# A nanobody against a Pseudomonas lipocalin-like protein

The target is a lipocalin-like domain-containing protein from Pseudomonas, and the binder is a 126-residue nanobody. All structures and binding effects here are computational predictions, not experimental measurements.

Target sequence: MRTPSKLILGLAFSLFGLSAQAACDLDLDGKWKVVQTSIGADGPRKVEDMPHEYGFKDGNIHVLMGFIDVTKTYSCNGKSFTINKLEPATMDVVSSAPGKMTWVEQGGKLYLYLERI

Starting binder: QVQLVESGGGLVQPGGSLRLSCAASGSNIRSSIMGWYRQAPGKQRELVAHILPNGVLKYADSVKGRFTISRDNAKNTVYLQMNSLKPEDTAVYYCNELRPPGGLSSKSFIYYEASWGQGTQVTVSS

This is the structural model for those sequences.
Amino acid sequence: MRTPSKLILGLAFSLFGLSAQAACDLDLDGKWKVVQTSIGADGPRKVEDMPHEYGFKDGNIHVLMGFIDVTKTYSCNGKSFTINKLEPATMDVVSSAPGKMTWVEQGGKLYLYLERI
Amino acid sequence: QVQLVESGGGLVQPGGSLRLSCAASGSNIRSSIMGWYRQAPGKQRELVAHILPNGVLKYADSVKGRFTISRDNAKNTVYLQMNSLKPEDTAVYYCNELRPPGGLSSKSFIYYEASWGQGTQVTVSS
């Protein structure tokens, strides 16, 4: 008479119960500036004549506009990043190439065209 | 169309005072970050002062204690009171408006649309 007293290892079920952690598909790290804007993807481009600069490092976004100098945390999921604040804001990166990105805030129509500094 | 019109520049002796005005039209400055920049010959444009919608004031170190930015929302106008003027304050002074973008329900506060005045000359010379 042999009863297997071994507990069923929950490891197999834990493997099936784990959700995949969302990956970040963006290369955000470094410094970026807005060079143009448009209303809508096909709207006329306006050349930016005021510095709007962003630094991404260690899960932080550093925003510089005149005397505005603030740092917030952000999270990245796929091709979007979310600025963590009382009312979180998600930016979709709708185009990316070496040293260039195009951002639009979810629910918005303003396109930001950026270059790495 | 947003327009910013500066006035109040001129020639003044060292130690003198001037008050600059910037009248805005085509926008409501109540929700804007209003500012003054200056550019001397051969130099880059530099930020002088900002006033935020909530009334917070910020100044460049070189002007603290001498310059005061203020706004009158009812007149849609921003001011720069400049006291104890020095020759190094000689520049073209530009009004700047940073507006929350129209057509963007922005919660990010990472982008503001800029408008600039054409500038007013301030010359401090004996």

Numbering runs sequentially along each chain, without an antibody scheme. Residues belong to the binder unless identified as the target's.

The third binding loop, CDR3, makes most of the starting interface. Ile110 sits in a largely hydrophobic pocket formed by target Tyr54, Ile83, Met91 and Trp103. Tyr111 lies against target Val34, Thr37, His52, Leu110 and Leu112 and hydrogen-bonds to target Glu48. Tyr112 rests on target Met65, while residues 106 to 108 hydrogen-bond to target Glu105. Elsewhere, the nanobody covers the target's Met50 and its stretch from Gly66 to Ile68.

Each variant is built on the template, the best design so far, and its mutations are carried forward only if it becomes the new template.

## Lysine in place of Leu98, tyrosine in place of Gly103, tryptophan in place of Tyr112

Judged against the template, this variant's predicted hold on the target is far looser. Leu98 and Tyr112 originally touch target Met50 and Met65, respectively, while Gly103 has no steady partner. A charge or a larger ring may fit poorly against these methionines, but the variant cannot be placed reliably enough to tell.

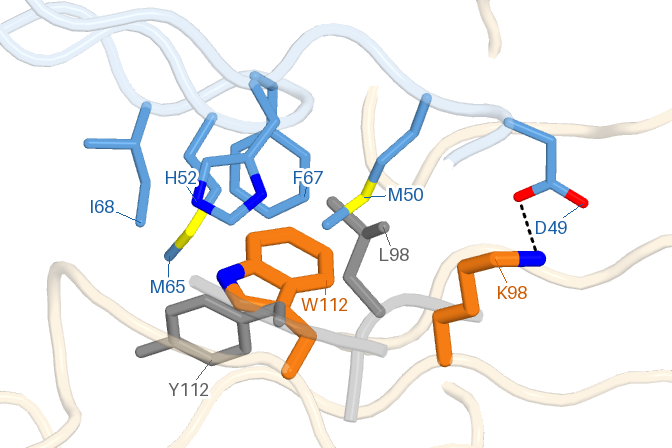
Trp112 and Lys98 near target Met50 and Met65, with old side chains gray, new ones orange and target residues blue. Here and below, any dashes link polar atoms that lie close in one sampled model; the text counts only contacts that most of the models share.

## Glycine in place of Ser106, alanine in place of Ser108, serine in place of Ile110

The prediction is a large setback. Both original serines lose their hydrogen bonds to target Glu105. Ser110 forms one instead and keeps the backbone bond to target Tyr54, but no longer fills the pocket. A small hydroxyl probably cannot replace that buried hydrocarbon.

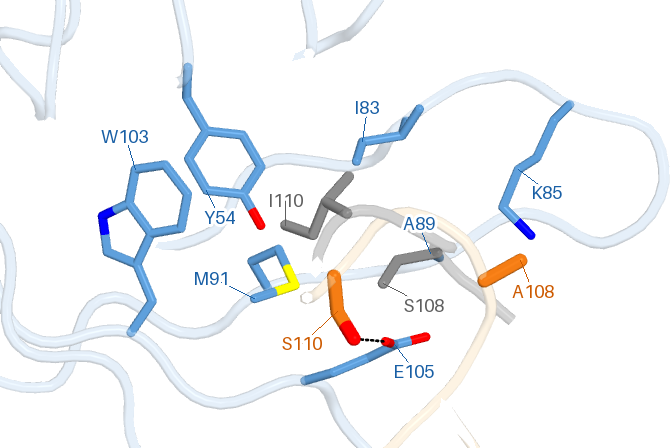
Ser110 and Ala108 with target Tyr54, Met91, Trp103 and Glu105.

## Isoleucine in place of Leu98, tyrosine in place of Ser105, asparagine in place of Tyr111

Predicted binding drops. The pose shifts, Ile98 trades target Met50 for Pro51 and Met65, and Tyr105 gains packing and backbone bonds around target Leu110. Asn111, however, only grazes the target, and losing the tyrosine's broad packing and hydrogen bond plausibly outweighs those gains.

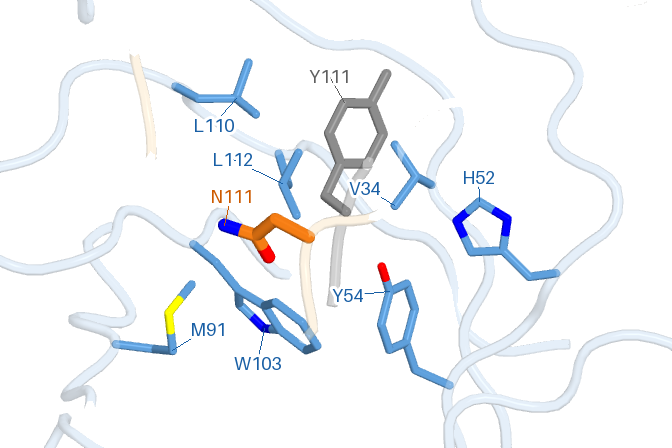
Asparagine in place of Tyr111, with target Val34, His52, Leu110 and Leu112.

## Arginine in place of Gly103, lysine in place of Ser105

These mutations are expected to raise affinity, and the variant becomes the template. Neither old residue has a steady contact. Arg103 still has none, and Lys105 merely brushes target Gly107 and Gly108, so direct contacts do not explain the gain.

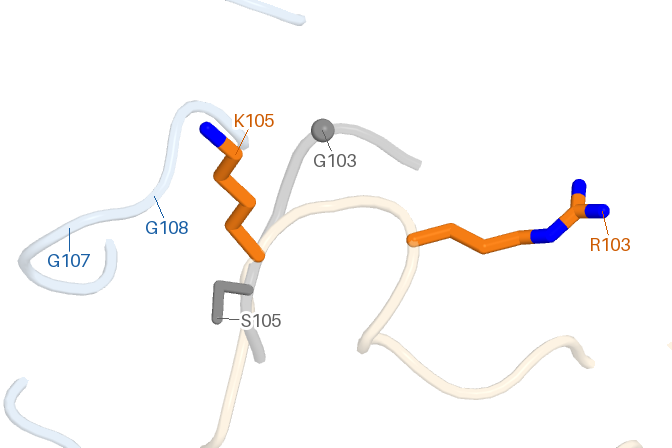
Lys105 and Arg103 with target Gly107 and Gly108.

## Arginine in place of Lys107, glycine in place of Ser108

Built from the new template, this variant is predicted to be the weaker binder. Arg107 keeps the backbone bond to target Glu105 and adds a salt bridge, but Gly108 loses the serine's bonds to that glutamate. The new charge pair apparently does not make up for losses elsewhere.

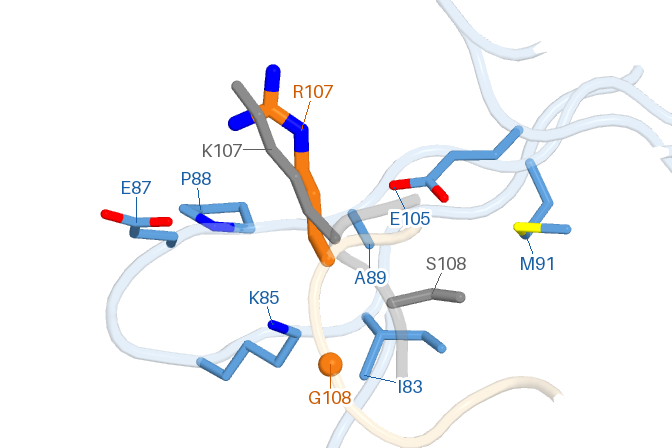
Arg107 and Gly108 with target Lys85 and Glu105.

## Phenylalanine in place of both Leu98 and Lys107, histidine in place of Tyr112

This combination is expected to weaken binding greatly. The replaced residues meet target Met50, Glu105 and Met65, respectively. No dependable model of the new complex emerges, leaving the cause unresolved.

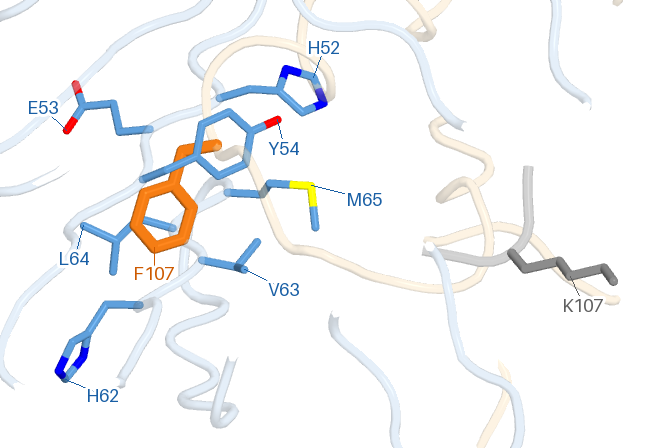
Phenylalanine in place of Lys107, laid onto the template's pose, with target His52, Tyr54 and Met65.

## Glutamate in place of Arg30, serine in place of Lys105, glycine in place of Ser108

Compared with the template's, this variant's modelled hold is much looser. Position 30 has no steady contact either way, and position 105 only skims the target. Lys107 and Gly108 both end up without bonds to target Glu105, suggesting that this part of the loop loses its anchorage.

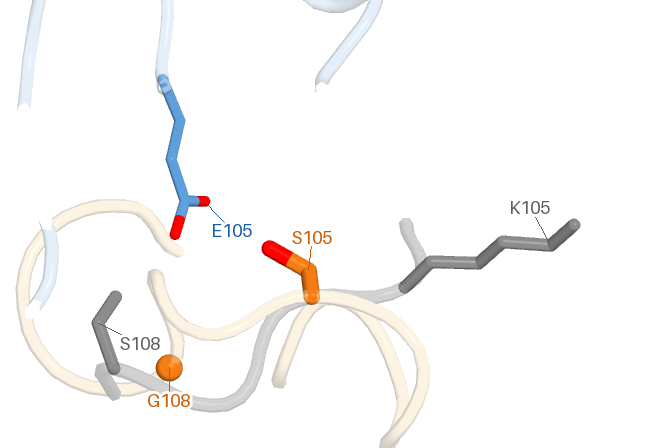
Gly108 and Ser105 with target Glu105, the old binder laid onto the new pose.

## Phenylalanine in place of His50, asparagine in place of both Lys107 and Ser108

The computed result is a setback. Phe50 lies against target Phe67 as the histidine does, although Leu47 loses target Gly66. Neither asparagine keeps the hydrogen bonds to target Glu105, so polarity alone seems insufficient here.

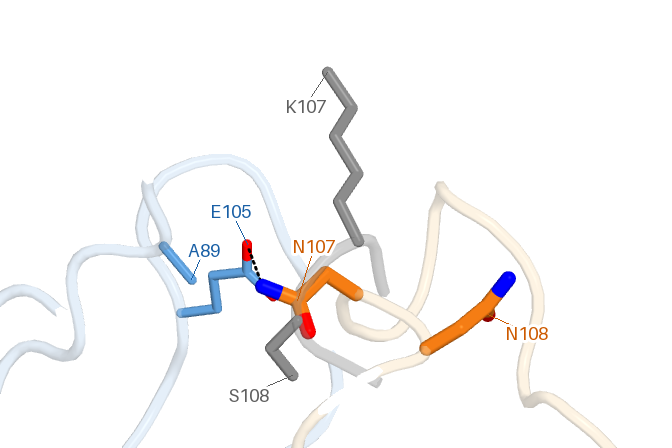
Asn107 and Asn108 with target Ala89 and Glu105, the old binder laid onto the new pose.

## Arginine in place of Pro100, leucine in place of Ser106, glycine in place of Ser108

Predicted binding rises, and this variant becomes the template. Position 100 remains without a steady partner, and Leu106 gives up a hydrogen bond to target Glu105. Gly108 bonds through its backbone to target Lys85 and Glu105, while Leu104 and Lys105 pair with the backbone of target Lys109.

Ile110 stops packing against target Tyr54 and Met91, and in this design Phe109 occupies the pocket. The loop appears to settle into a better arrangement. Glycine's flexibility may help, but Gly108 also occurs in two variants that fare worse, and no single mutation can take the credit.

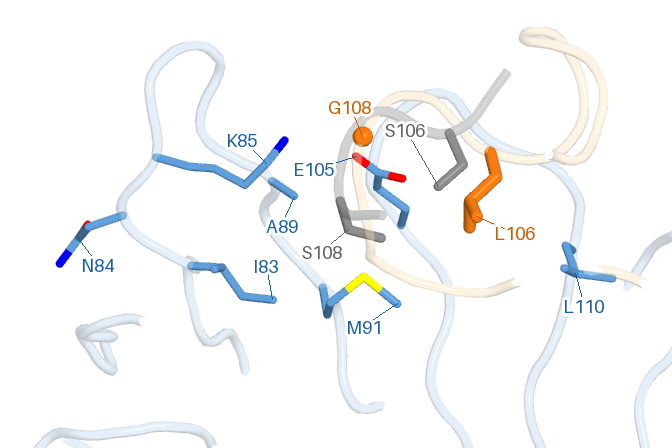
Gly108 and Leu106 with target Lys85, Glu105 and Leu110.

## Glycine in place of Lys107, lysine in place of Tyr112

This pair is expected to lower affinity sharply. In the template, Lys107 lies along target Glu105 and Gly107, and Tyr112 covers target Met65. Removing that packing may matter, but the variant's position on the target is too uncertain to show it.

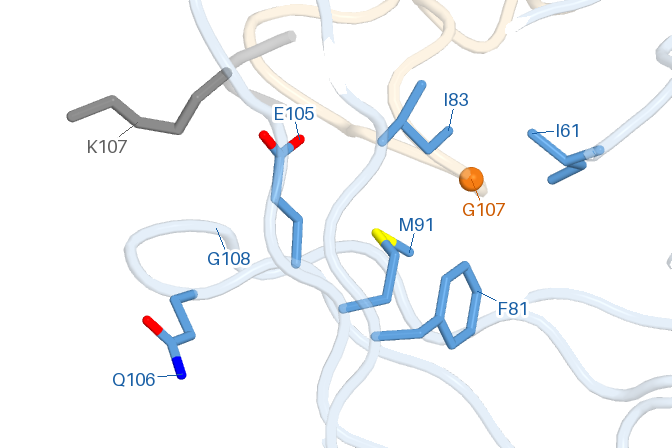
Glycine in place of Lys107, laid onto the template's pose, with target Met91, Glu105 and Gln106.

## Asparagine in place of Lys107, isoleucine in place of Phe109

This variant is modelled as a far weaker binder than the template. Asn107 retains the backbone bond to target Glu105 but loses the lysine's packing. Ile109 leaves the pocket for target Lys85, Ile110 moves back toward it, and Lys105 loses its backbone pairing. The loop seems to slip toward its starting arrangement.

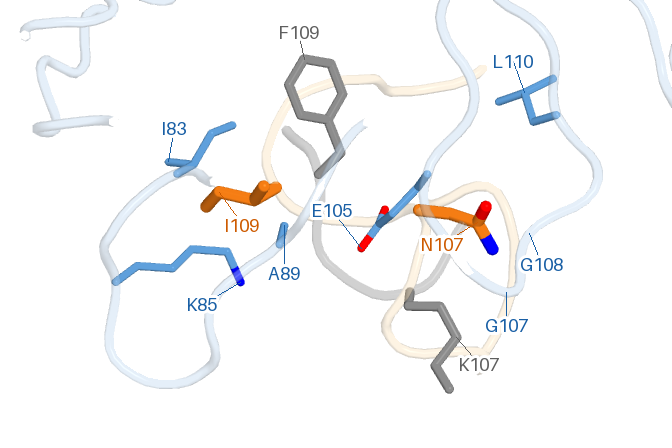
Ile109 and Asn107 with target Ile83, Lys85 and Glu105.

## Leucine in place of Lys58, arginine in place of Tyr112

These mutations are expected to weaken binding severely. They replace side chains that touch target Phe67 and Met65, respectively, and no trustworthy pose results. Charged arginine may be a poor substitute for an aromatic ring beside methionine.

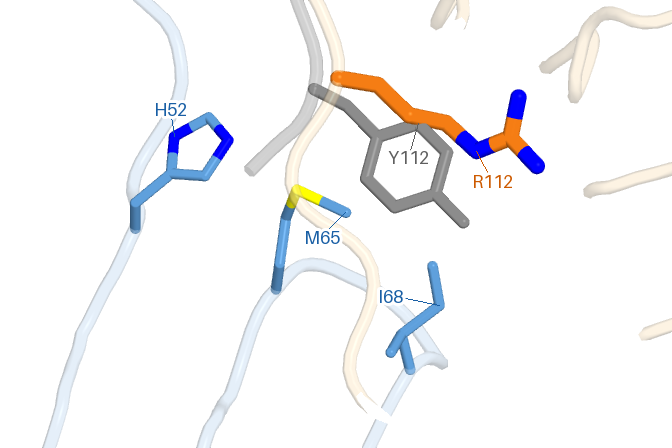
Arginine in place of Tyr112, laid onto the template's pose, with target His52, Met65 and Ile68.

## Serine in place of Leu106, arginine in place of Tyr112

Against the template, the predicted hold is far looser. Again the binder cannot be placed with confidence. Leu106 only lightly touches target Glu105 and Leu110, so suspicion falls on the loss of Tyr112 from target Met65, although that mutation is never tested alone.

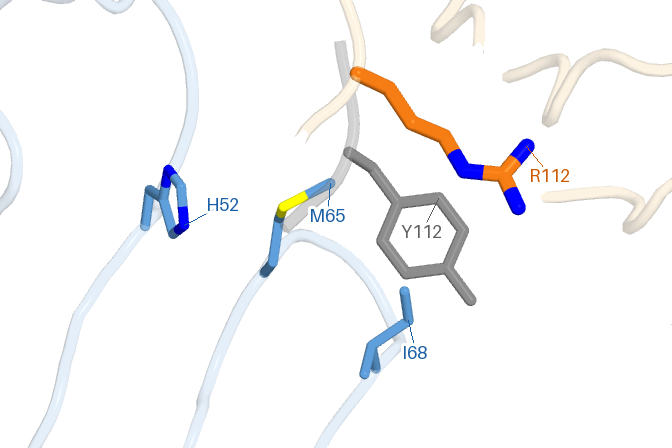
Arginine in place of Tyr112, with target His52, Met65 and Ile68.

## Tyrosine in place of His50, isoleucine in place of both Leu106 and Phe109

The predicted outcome is a major setback. Tyr50 still meets target Phe67 and Ile106 rests on target Leu110, but Ile109 reaches only Met91 in the target's pocket. A shorter, branched side chain probably cannot span the space that the phenyl ring fills.

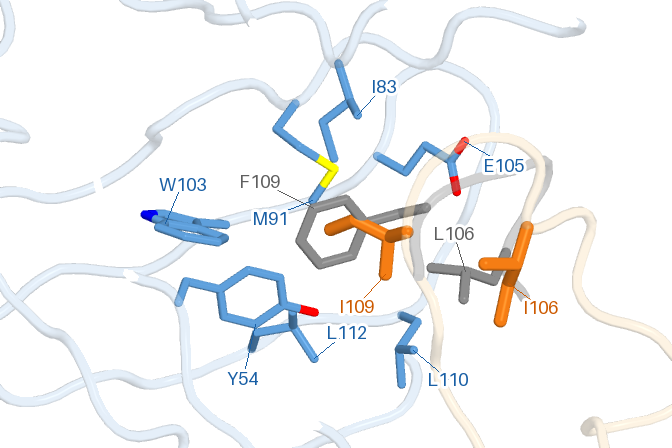
Ile109 and Ile106 with target Tyr54, Met91, Trp103 and Leu110.

## Asparagine in place of Lys105, leucine in place of Phe109

Computed binding drops steeply. Asn105 loses the packing against target Ile39 and the backbone pairing with target Lys109 and Leu110. Leu109 lies outside the pocket, against target Val70, again suggesting that hydrophobicity alone is not enough at this position.

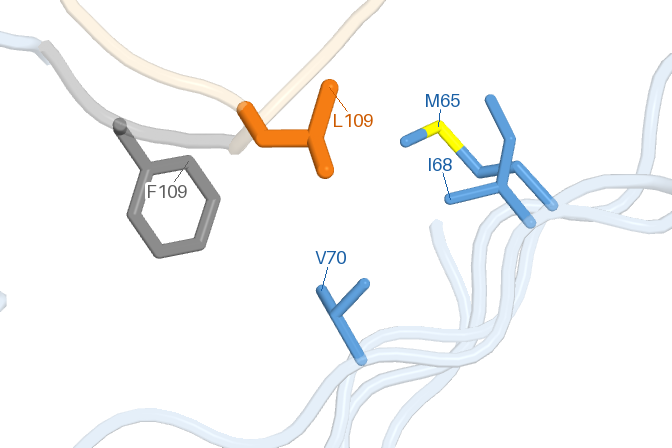
Leu109 with target Met65, Ile68 and Val70, the old binder laid onto the new pose.

## Leucine in place of Arg103, histidine in place of Ala114

Together these are expected to lower affinity greatly. Position 103 has no steady contact before or after. His114 keeps the alanine's contact with target Met50 and adds hydrogen bonds to target Glu48 and Asp49, but the pose shifts and residues 104 and 105 lose their pairing with target Lys109. The local gain may cost the loop its fit elsewhere.

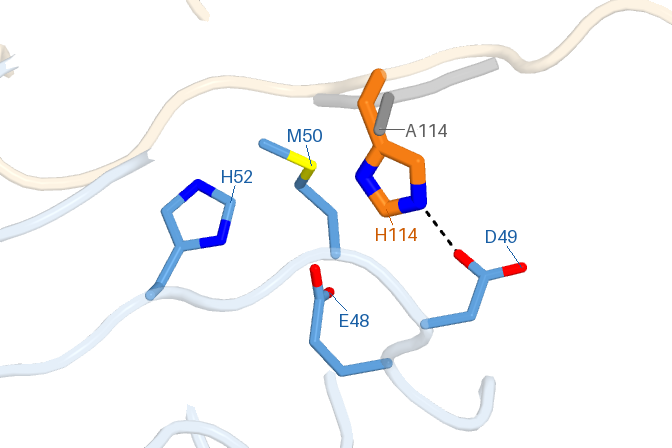
Histidine in place of Ala114, with target Glu48, Asp49 and Met50.

## Serine in place of Phe109, arginine in place of Ile110, valine in place of Tyr111

This variant is predicted to be much the weaker binder. It removes the ring filling the pocket and the ring reaching target Glu48, and puts a charge where Ile110 touches target Val63. Lost hydrophobic packing is a likely cause, though there is no reliable pose to confirm it.

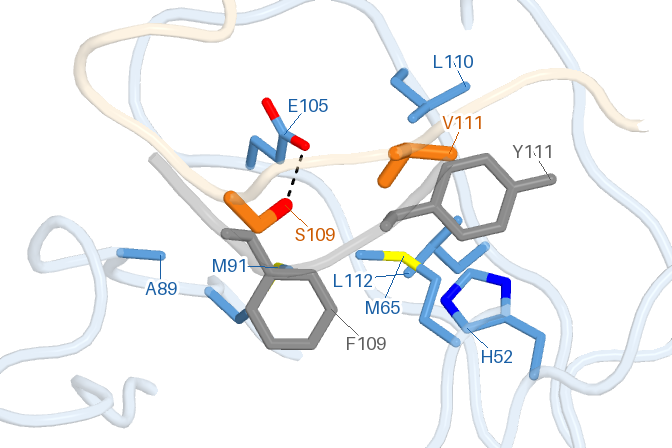
Ser109 and Val111 with target His52, Met91, Leu110 and Leu112.

## The resulting design

The best design overall carries arginine in place of both Pro100 and Gly103, lysine in place of Ser105, leucine in place of Ser106 and glycine in place of Ser108. It is predicted to bind far better than the starting design, and its interface is modelled with confidence.

Final binder: QVQLVESGGGLVQPGGSLRLSCAASGSNIRSSIMGWYRQAPGKQRELVAHILPNGVLKYADSVKGRFTISRDNAKNTVYLQMNSLKPEDTAVYYCNELRRPGRLKLKGFIYYEASWGQGTQVTVSS

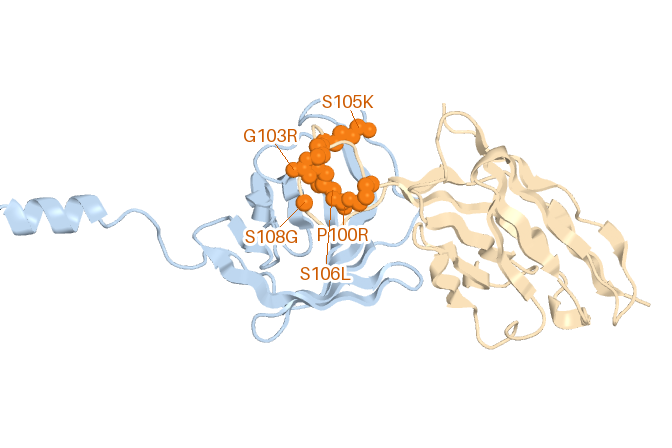
The whole final complex, with the target pale blue, the binder pale orange and side chains that differ from the start as orange spheres.

## What this target wants from a binder

The predictions favor an aromatic core in CDR3: phenylalanine at 109 for the hydrophobic pocket, tyrosine at 111 for broad packing and the bond to target Glu48, and tyrosine at 112 against target Met65. Between them, nonpolar Ile110 touches target Val63. At the edges, Tyr37, Leu98 and a small Ala114 cover target Met50, while Leu47, His50 and Lys58 meet target Phe67.

They also favor backbone hydrogen bonds, from residues 104 and 105 to target Lys109 and Leu110, and from residues 107 to 109 to target Glu105. Lys105, Lys107 and Gly108 suit this arrangement, though the glycine's value appears to depend on its neighbors. Arg100 and Arg103 have no established individual role.

The predictions argue against aliphatic replacements for Phe109, small or polar residues in the core, replacing Tyr112, and adding local bonds at the expense of the loop's backbone pairing. Because every variant combines mutations, these preferences remain inferences from the pattern as a whole.